The starting design is a nanobody (VHH) of 118 residues, modelled against a largely helical face of a lysozyme inhibitor LprI-like N-terminal domain-containing protein from Rhodobacterales. All structures and binding effects described here are computed, and none has been measured.

The target sequence, which may be one domain of that protein, is: MKRLLAAMLCAFCVPSAVFSDPATECGGSSQVEIGACVAETLERVDLTVDIYLGFAMRAAEALDEITGRSSAVPALDAGQAAWSAYRDAHCDYVGATFGGGSGTAIGVDSCKIKLGRDRAEDLMRYAQ

The starting nanobody is: QVQLVESGGGLVQAGGSLRLSCAASRSLLFYFSMGWYRQAPGKQRELVADIRLSRKTNYADSVKGRFTIARDNAKNTAYLQMNSLKPEDTAVYYCNARLSPDRDDGLWGQGTQVTVSS

This is the structural model for those sequences.
């Protein structure tokens, strides 16, 4: 009874946290190929952030018009500025952990993709 | 309807600095990007730097590490800080604003002259 309950709890308590690394998603047989693919992926992610931010900003403007307050637009703008500064600084630190080694650019771009995907998901909740 | 007005150009010695400003007559919060292009005599207009509403920046290779673009949305203004200026930076600098990622749909300022002497 205890062994069966423990096995069932482990199977249901740990959802699959399959983390897909951007470099792994790209595949390829060389750092040049992977680097180009990761750079292109980052451009698509950054465009997604731009698009969702635009929708969220439109929603924030509509809210401020309805409430007569100048609050949602400046808060969203300041939050975006802070997020962008954080992503750059943190991914620069990630790049530094390579100690000048090969793969630094892939590591930096992969860091930016991961944080950009998270930001896009957050912005999507406010785009409606 | 939106007007862009550049300022901050002038004559400077090589190694010097200038800060260009681009003031917009309306809110910049609905523009995809703000940026700077330059055109030297007899050359094509080229991108120098741009900054998106998201704060994603892009720089020409020739200016990376020397120029910094920023935006202040509360003041409807974009800035280009130009450090370590070289004679080859001499050009008319134009502010540009785009409504979409498509670069064909931009609004342009009048231009400001930057001259870097040796």
């Amino acid at each position: 009874m205890k062994r069966l309950l423990a096995a069932m709890l482990c199977a249901f308590c740990v959802p699959s946290a399959v983390f897909s690394d951007p470099a792994t998603e790209c595949g390829g047989s060389s750092q040049v190929e992977i680097g180009a693919c990761v750079a292109e992926t980052l451009e698509r992610v950054d465009l997604t952030v731009d698009i969702y931010l635009g929708f969220a900003m439109r929603a924030a403007e509509a809210l401020d018009e309805i409430t007569g307050r100048s609050s949602a637009v400046p808060a969203l703008d300041a939050g975006q500025a802070a997020w962008s500064a954080y992503r750059d600084a943190h991914c620069d630190y990630v790049g530094a952990t390579f100690g000048g080694g090969s793969g630094t650019a892939i590591g930096v771009d992969s860091c930016k993709i991961k944080l950009g995907r998270d930001r896009a998901e957050d912005l999507m909740r406010y785009a409606q | 309807q939106v007007q862009l007005v550049e300022s901050g150009g002038g004559l400077v010695q090589a190694g010097g600095s200038l800060r260009l400003s681009c003031a917009a007559s309306r809110s910049l919060l609905f523009y995809f990007s703000m940026g700077w292009y330059r055109q030297a005599p007899g050359k094509q207009r080229e991108l120098v730097a741009d900054i998106r509403l998201s704060r994603k920046t892009n720089y020409a290779d020739s200016v990376k590490g020397r120029f910094t673009i920023a935006r202040d949305n509360a003041k409807n203004t974009a800035y280009l800080q130009m450090n370590s200026l070289k004679p080859e930076d001499t050009a008319v600098y134009y502010c540009n604003a785009r409504l979409s990622p498509d670069r064909d749909d931009g609004l342009w300022g009048q231009g400001t002259q930057v001259t870097v002497s040796s």

Residues are numbered sequentially along each chain, not by an antibody scheme. The binder's CDR2 faces an acidic patch, where R52 forms salt bridges with target E43 and D50, and K56 with E43 and D46. In the same loop, S54 hydrogen-bonds to target D50 and Q80, R55 pairs with D77, and L53 lies against the target's own L53. The binder's CDR1 places F30 on target R58 and E61 and F32 on L47 and D50. P101 of CDR3 also rests on target L47, and framework N73 hydrogen-bonds to target D77. Each design is compared with the parent sequence, the best found up to that point.

The first design makes the edit S54N, replacing the serine that hydrogen-bonds to target D50 and makes a backbone hydrogen bond with Q80. It is a far poorer predicted binder, with no reliable placement on the target. Asparagine is also polar, so its extra size or different bonding geometry may be the difficulty.

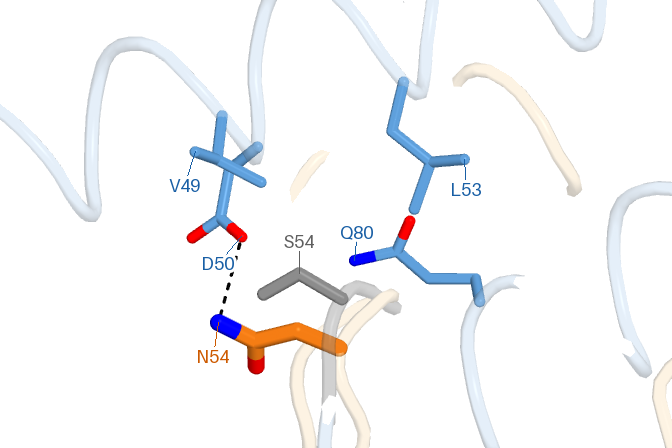
S54N is shown beside target V49, D50, L53 and Q80, with the old side chain gray, the new one orange and target residues blue. Only one of the repeated predictions is pictured each time, with dashes for its possible hydrogen bonds; only those that persist from model to model count as bonds in the text.

The next design combines L29A, F32W, S54G and R55F. In the parent sequence, L29 grazes target M57, V73 and D77, F32 covers L47 and D50, S54 bonds to D50 and Q80, and R55 pairs with D77 while lying on A81 and S84. The result is a much poorer predicted binder that lacks a dependable pose. Losing both the serine hydroxyl and the arginine charge could contribute, but the edits cannot be separated.

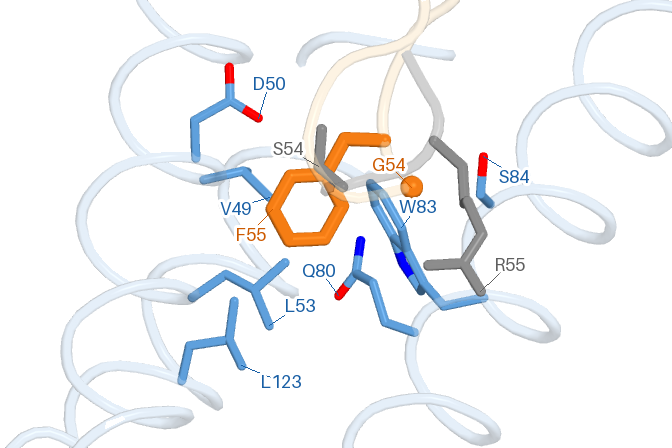
S54G and R55F are laid onto the earlier design's pose near target D50, Q80, W83 and S84.

L29K alone alters the leucine that brushes target M57, V73 and D77. This design is a better predicted binder and becomes the parent sequence. K29 makes no lasting target contact, but its neighbor F30 gains packing on target M57 and V73. The benefit may therefore be indirect, with CDR1 settling so that the ring reaches this hydrophobic surface.

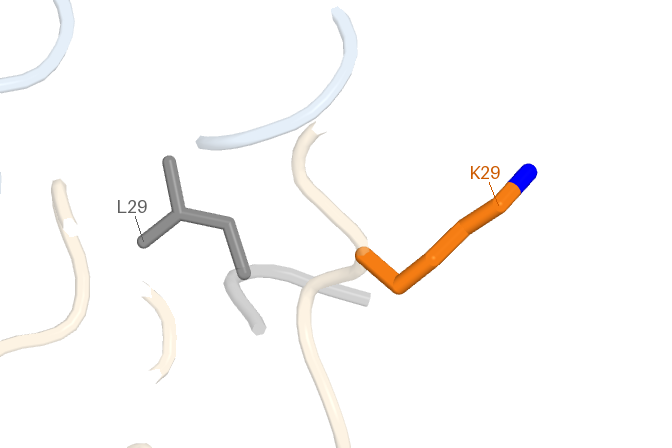
L29K is shown with the old binder laid onto the new pose and no target residue close enough to draw.

F32R, L53K and P101W change the phenylalanine on target L47 and D50, the leucine on target L53, and the proline on L47. Together they give a far poorer predicted binder, for which no convincing complex emerges. Putting charges and a bulky ring against the target's leucines plausibly spoils the nonpolar packing, though no single edit can be blamed.

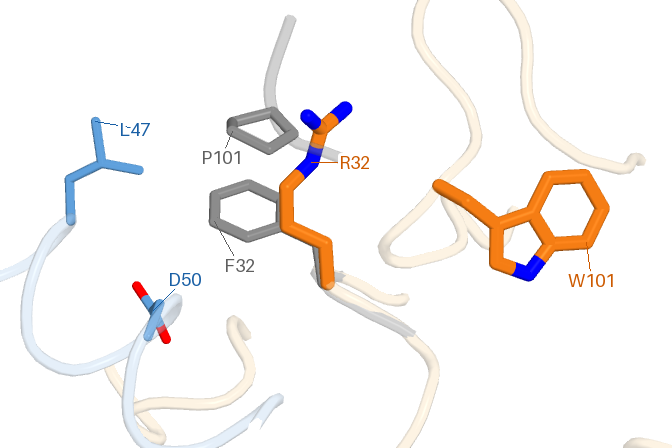
P101W and F32R are laid onto the earlier design's pose beside target L47 and D50.

Another design carries F30Y, R52K, L53Y and R55K. Here F30 covers target M57, R58, E61 and V73, R52 bridges E43 and D50, the binder's L53 meets the target's L53, and R55 engages D77 and A81. The variant is a much poorer predicted binder, and its position is unresolved. The lysines preserve charge but not arginine's broad hydrogen-bonding group, and tyrosine may crowd position 53; either could matter.

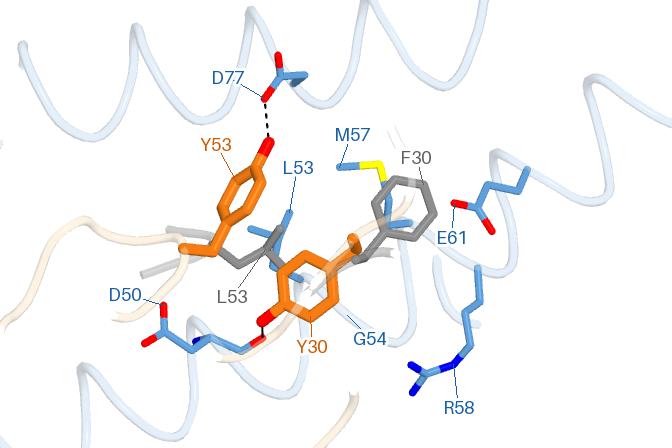
F30Y and L53Y are shown with target L53, G54, M57, R58 and E61.

F30H, R52K and S54R replace the ring on the target's M57 patch, the arginine spanning E43 and D50, and the serine bonded to D50 and Q80. A far poorer predicted binder results, without a trustworthy pose. Although arginine's charge suits an acidic surface, it may be too long for the space the serine occupies.

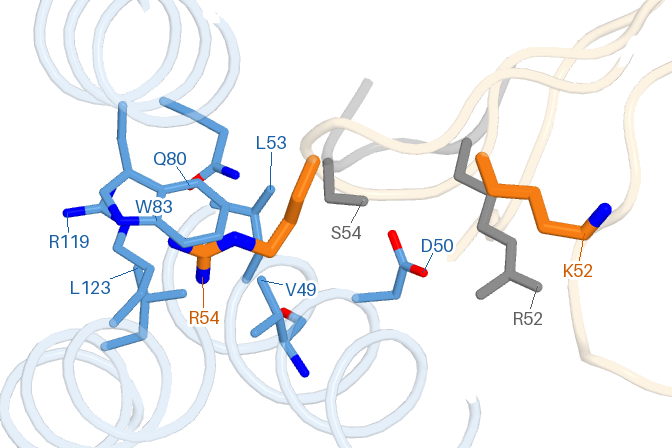
S54R and R52K are laid onto the earlier design's pose near target D50, L53, Q80 and W83.

F30H, R52Y and S54V alter the same positions, which in the parent sequence contact the target around M57, E43 and D50. This too is a much poorer predicted binder, and it cannot be placed with confidence. Tyrosine has no positive charge and valine no hydroxyl, so the polar bonds to target D50 are a likely casualty.

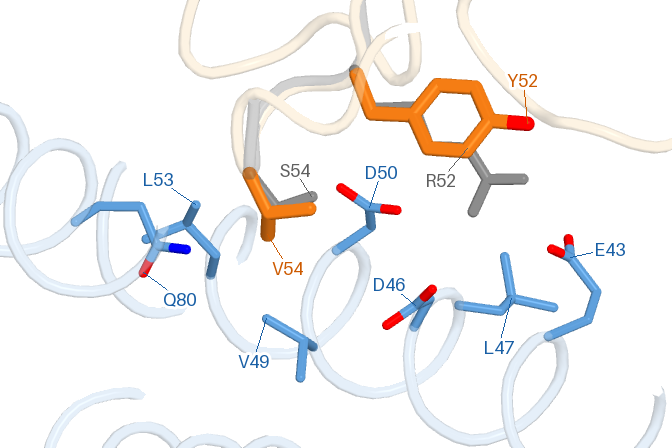
S54V and R52Y are laid onto the earlier design's pose among target E43, D46, D50 and Q80.

G106S changes a CDR3 glycine that has no steady contact with the target. The design is an essentially unchanged predicted binder, and the edit is not kept. The serine likewise stays clear of the target, which probably explains its neutrality.

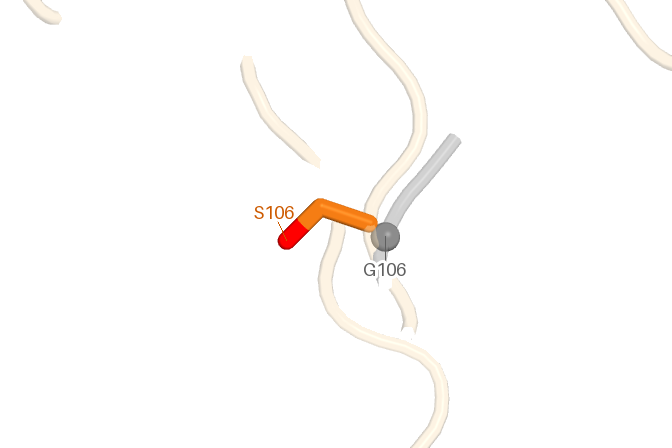
G106S is shown with no target residue close enough to draw.

The following design joins L28P, R52P, L53V and R55K. L28 only skims target E61, whereas R52 pairs with E43 and D50, the binder's L53 rests on target L53, and R55 holds D77. The combination is a far poorer predicted binder with no settled pose. Prolines could distort both loops, and one removes the charge at 52, but the individual effects are unknown.

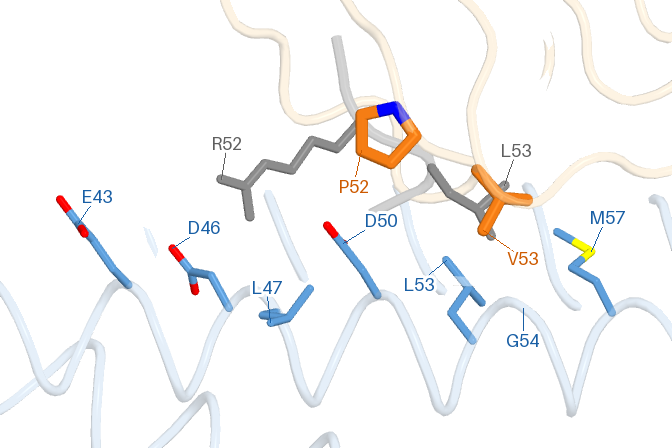
L53V and R52P are shown with target E43, D50, L53 and M57.

R52L alone replaces the arginine that forms salt bridges with target E43 and D50. It makes a much poorer predicted binder, and no credible arrangement is found. Leucine presumably sets a hydrophobic group against carboxylates that it can neither neutralize nor hydrogen-bond.

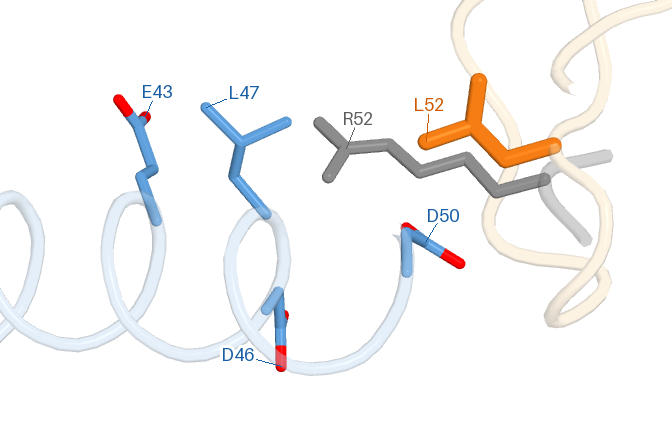
R52L is shown beside target E43, D46, L47 and D50.

S54D changes only the serine bonded to target D50 and Q80. The outcome is a far poorer predicted binder, again without a reliable pose. Repulsion from target D50 is plausible, but neutral asparagine also fares badly, so the shared cause is more likely the loss of a small, well-placed hydroxyl side chain.

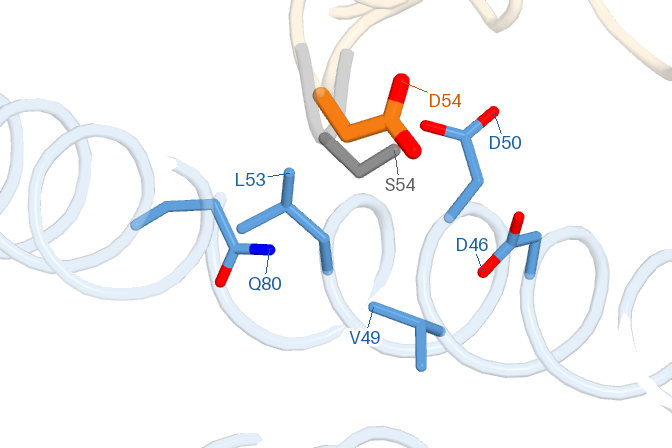
S54D is shown beside target D46, V49, D50 and Q80.

L28N, F30K, F32Y and S54K affect the light touch on target E61, the rings over M57 and L47, and the hydrogen bonds to D50 and Q80. This design is a much poorer predicted binder whose docking remains uncertain. The result fits the sensitivity of position 54, although the CDR1 edits may add to it.

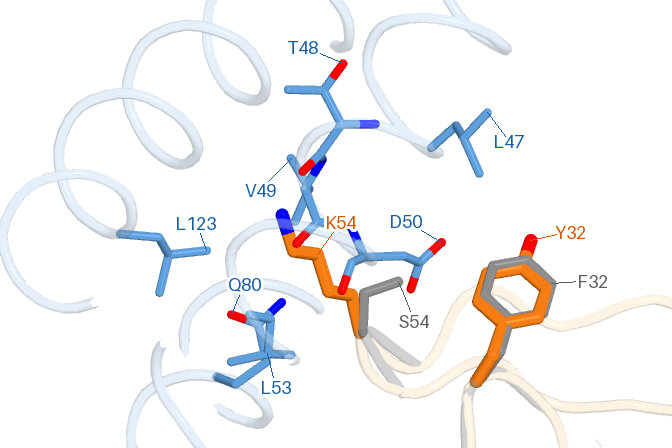
S54K and F32Y are laid onto the earlier design's pose near target L47, D50 and Q80.

R52A shortens the arginine between target E43 and D50 to a methyl side chain. It is a poorer predicted binder, though by less than R52L, and it retains a pose. A52 scarcely reaches target D50, and the binder's K56 also loses its salt bridges with E43 and D46. R52 thus appears to support the neighboring charge pairs, and alanine may be milder than leucine because it puts less nonpolar bulk among the acids.

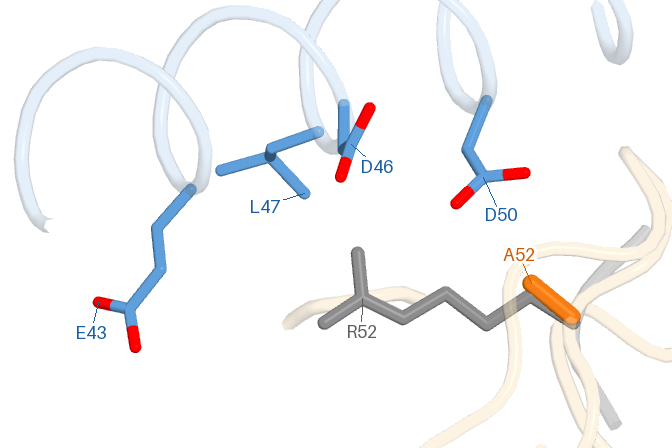
R52A is shown beside target E43, D46, L47 and D50.

F30Y, R52K and S54R again replace the ring on the target's M57 patch and the arginine and serine that share D50. The design proves a far poorer predicted binder, with no well-defined complex. It resembles the earlier version carrying F30H, which suggests that their common CDR2 edits are responsible.

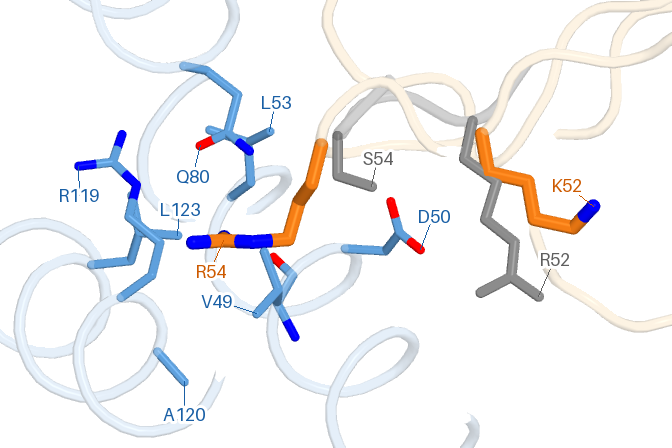
S54R and R52K are laid onto the earlier design's pose near target V49, D50, L53 and Q80.

F30Y, R55Y and L99K come next. F30 lies on target M57, R58, E61 and V73, R55 bonds to D77 and rests on A81, and L99 has no steady target contact. This is a better predicted binder, and all three edits pass into the parent sequence. Y30 gives up target V73 but keeps its other packing and adds a hydrogen bond to E61. Y55 hydrogen-bonds to target D77 and lies across D77, Q80 and A81, while K99 stays off the interface. R52's packing on target D50 and S54's backbone bond to it are lost.

Tyrosine may suit both sites by covering helical surface while offering a hydroxyl to an acid, although no edit is isolated. F30Y is evidently tolerated here, so the earlier losses that included it more likely arise in CDR2.

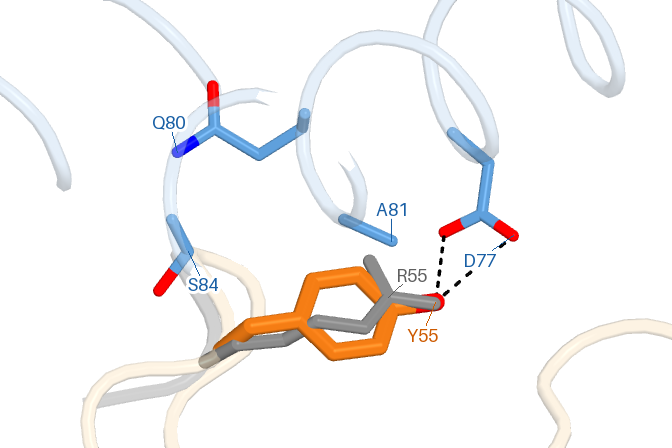
R55Y is shown against target D77, Q80, A81 and S84.

K29I, Y31F, R103G and D104G are then made together. In the current parent sequence, K29 rests on target M57 and forms a salt bridge with E61, while the other three residues make no persistent target contact. The design is a better predicted binder, and its edits are retained. I29 packs on target M57 and E61 without the salt bridge, and F31, G103 and G104 remain out of contact. Isoleucine may suit the methionine, or the glycines may relax CDR3, but the contacts do not settle the cause.

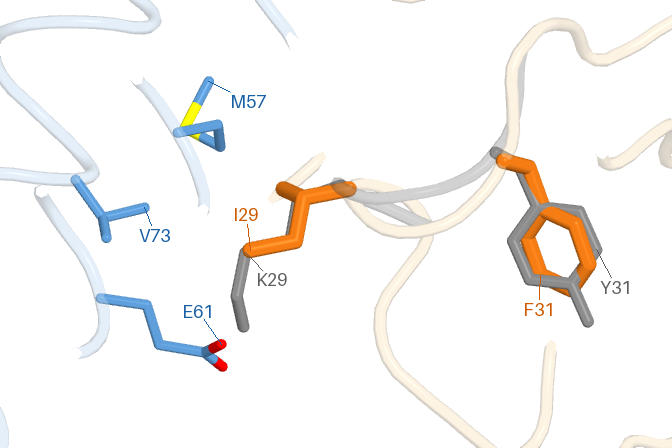
K29I and Y31F are shown with target M57, E61 and V73.

This design is the best overall, a far better predicted binder than the start, with a confidently modelled interface. It carries L29I, F30Y, Y31F, R55Y, L99K, R103G and D104G.

Its sequence is: QVQLVESGGGLVQAGGSLRLSCAASRSLIYFFSMGWYRQAPGKQRELVADIRLSYKTNYADSVKGRFTIARDNAKNTAYLQMNSLKPEDTAVYYCNARKSPDGGDGLWGQGTQVTVSS

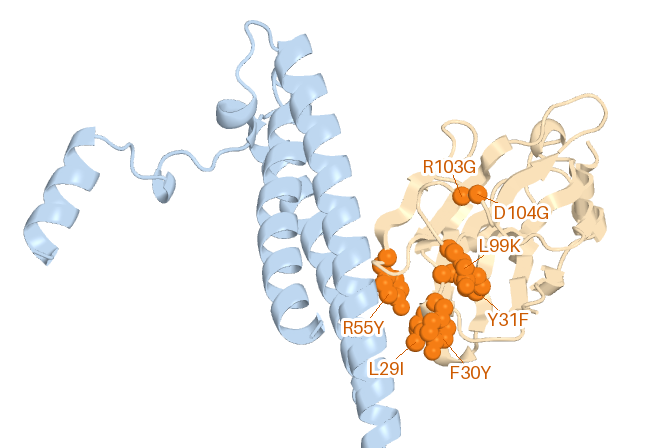
The final complex is shown with the target pale blue, the binder pale orange and side chains that differ from the start as orange spheres.

The predictions favor a binder that keeps its CDR2 core: arginine at 52 for target E43 and D50, a small serine at 54 for D50 and Q80, and lysine at 56 for E43 and D46. Only positions 52 and 54 of these are tested singly, and they are the clearest requirements. Around that core, the best design retains the binder's L53 against target L53, F32 and P101 against L47, and N73 bonded to D77. At the edges, the predictions favor tyrosines at 30 and 55 to pack and hydrogen-bond at target E61 and D77, with isoleucine at 29 over M57, though these gains come from grouped edits. They argue against nonpolar replacements at 52, larger or acidic side chains at 54 and, less certainly, charged or bulkier residues against the target's leucines.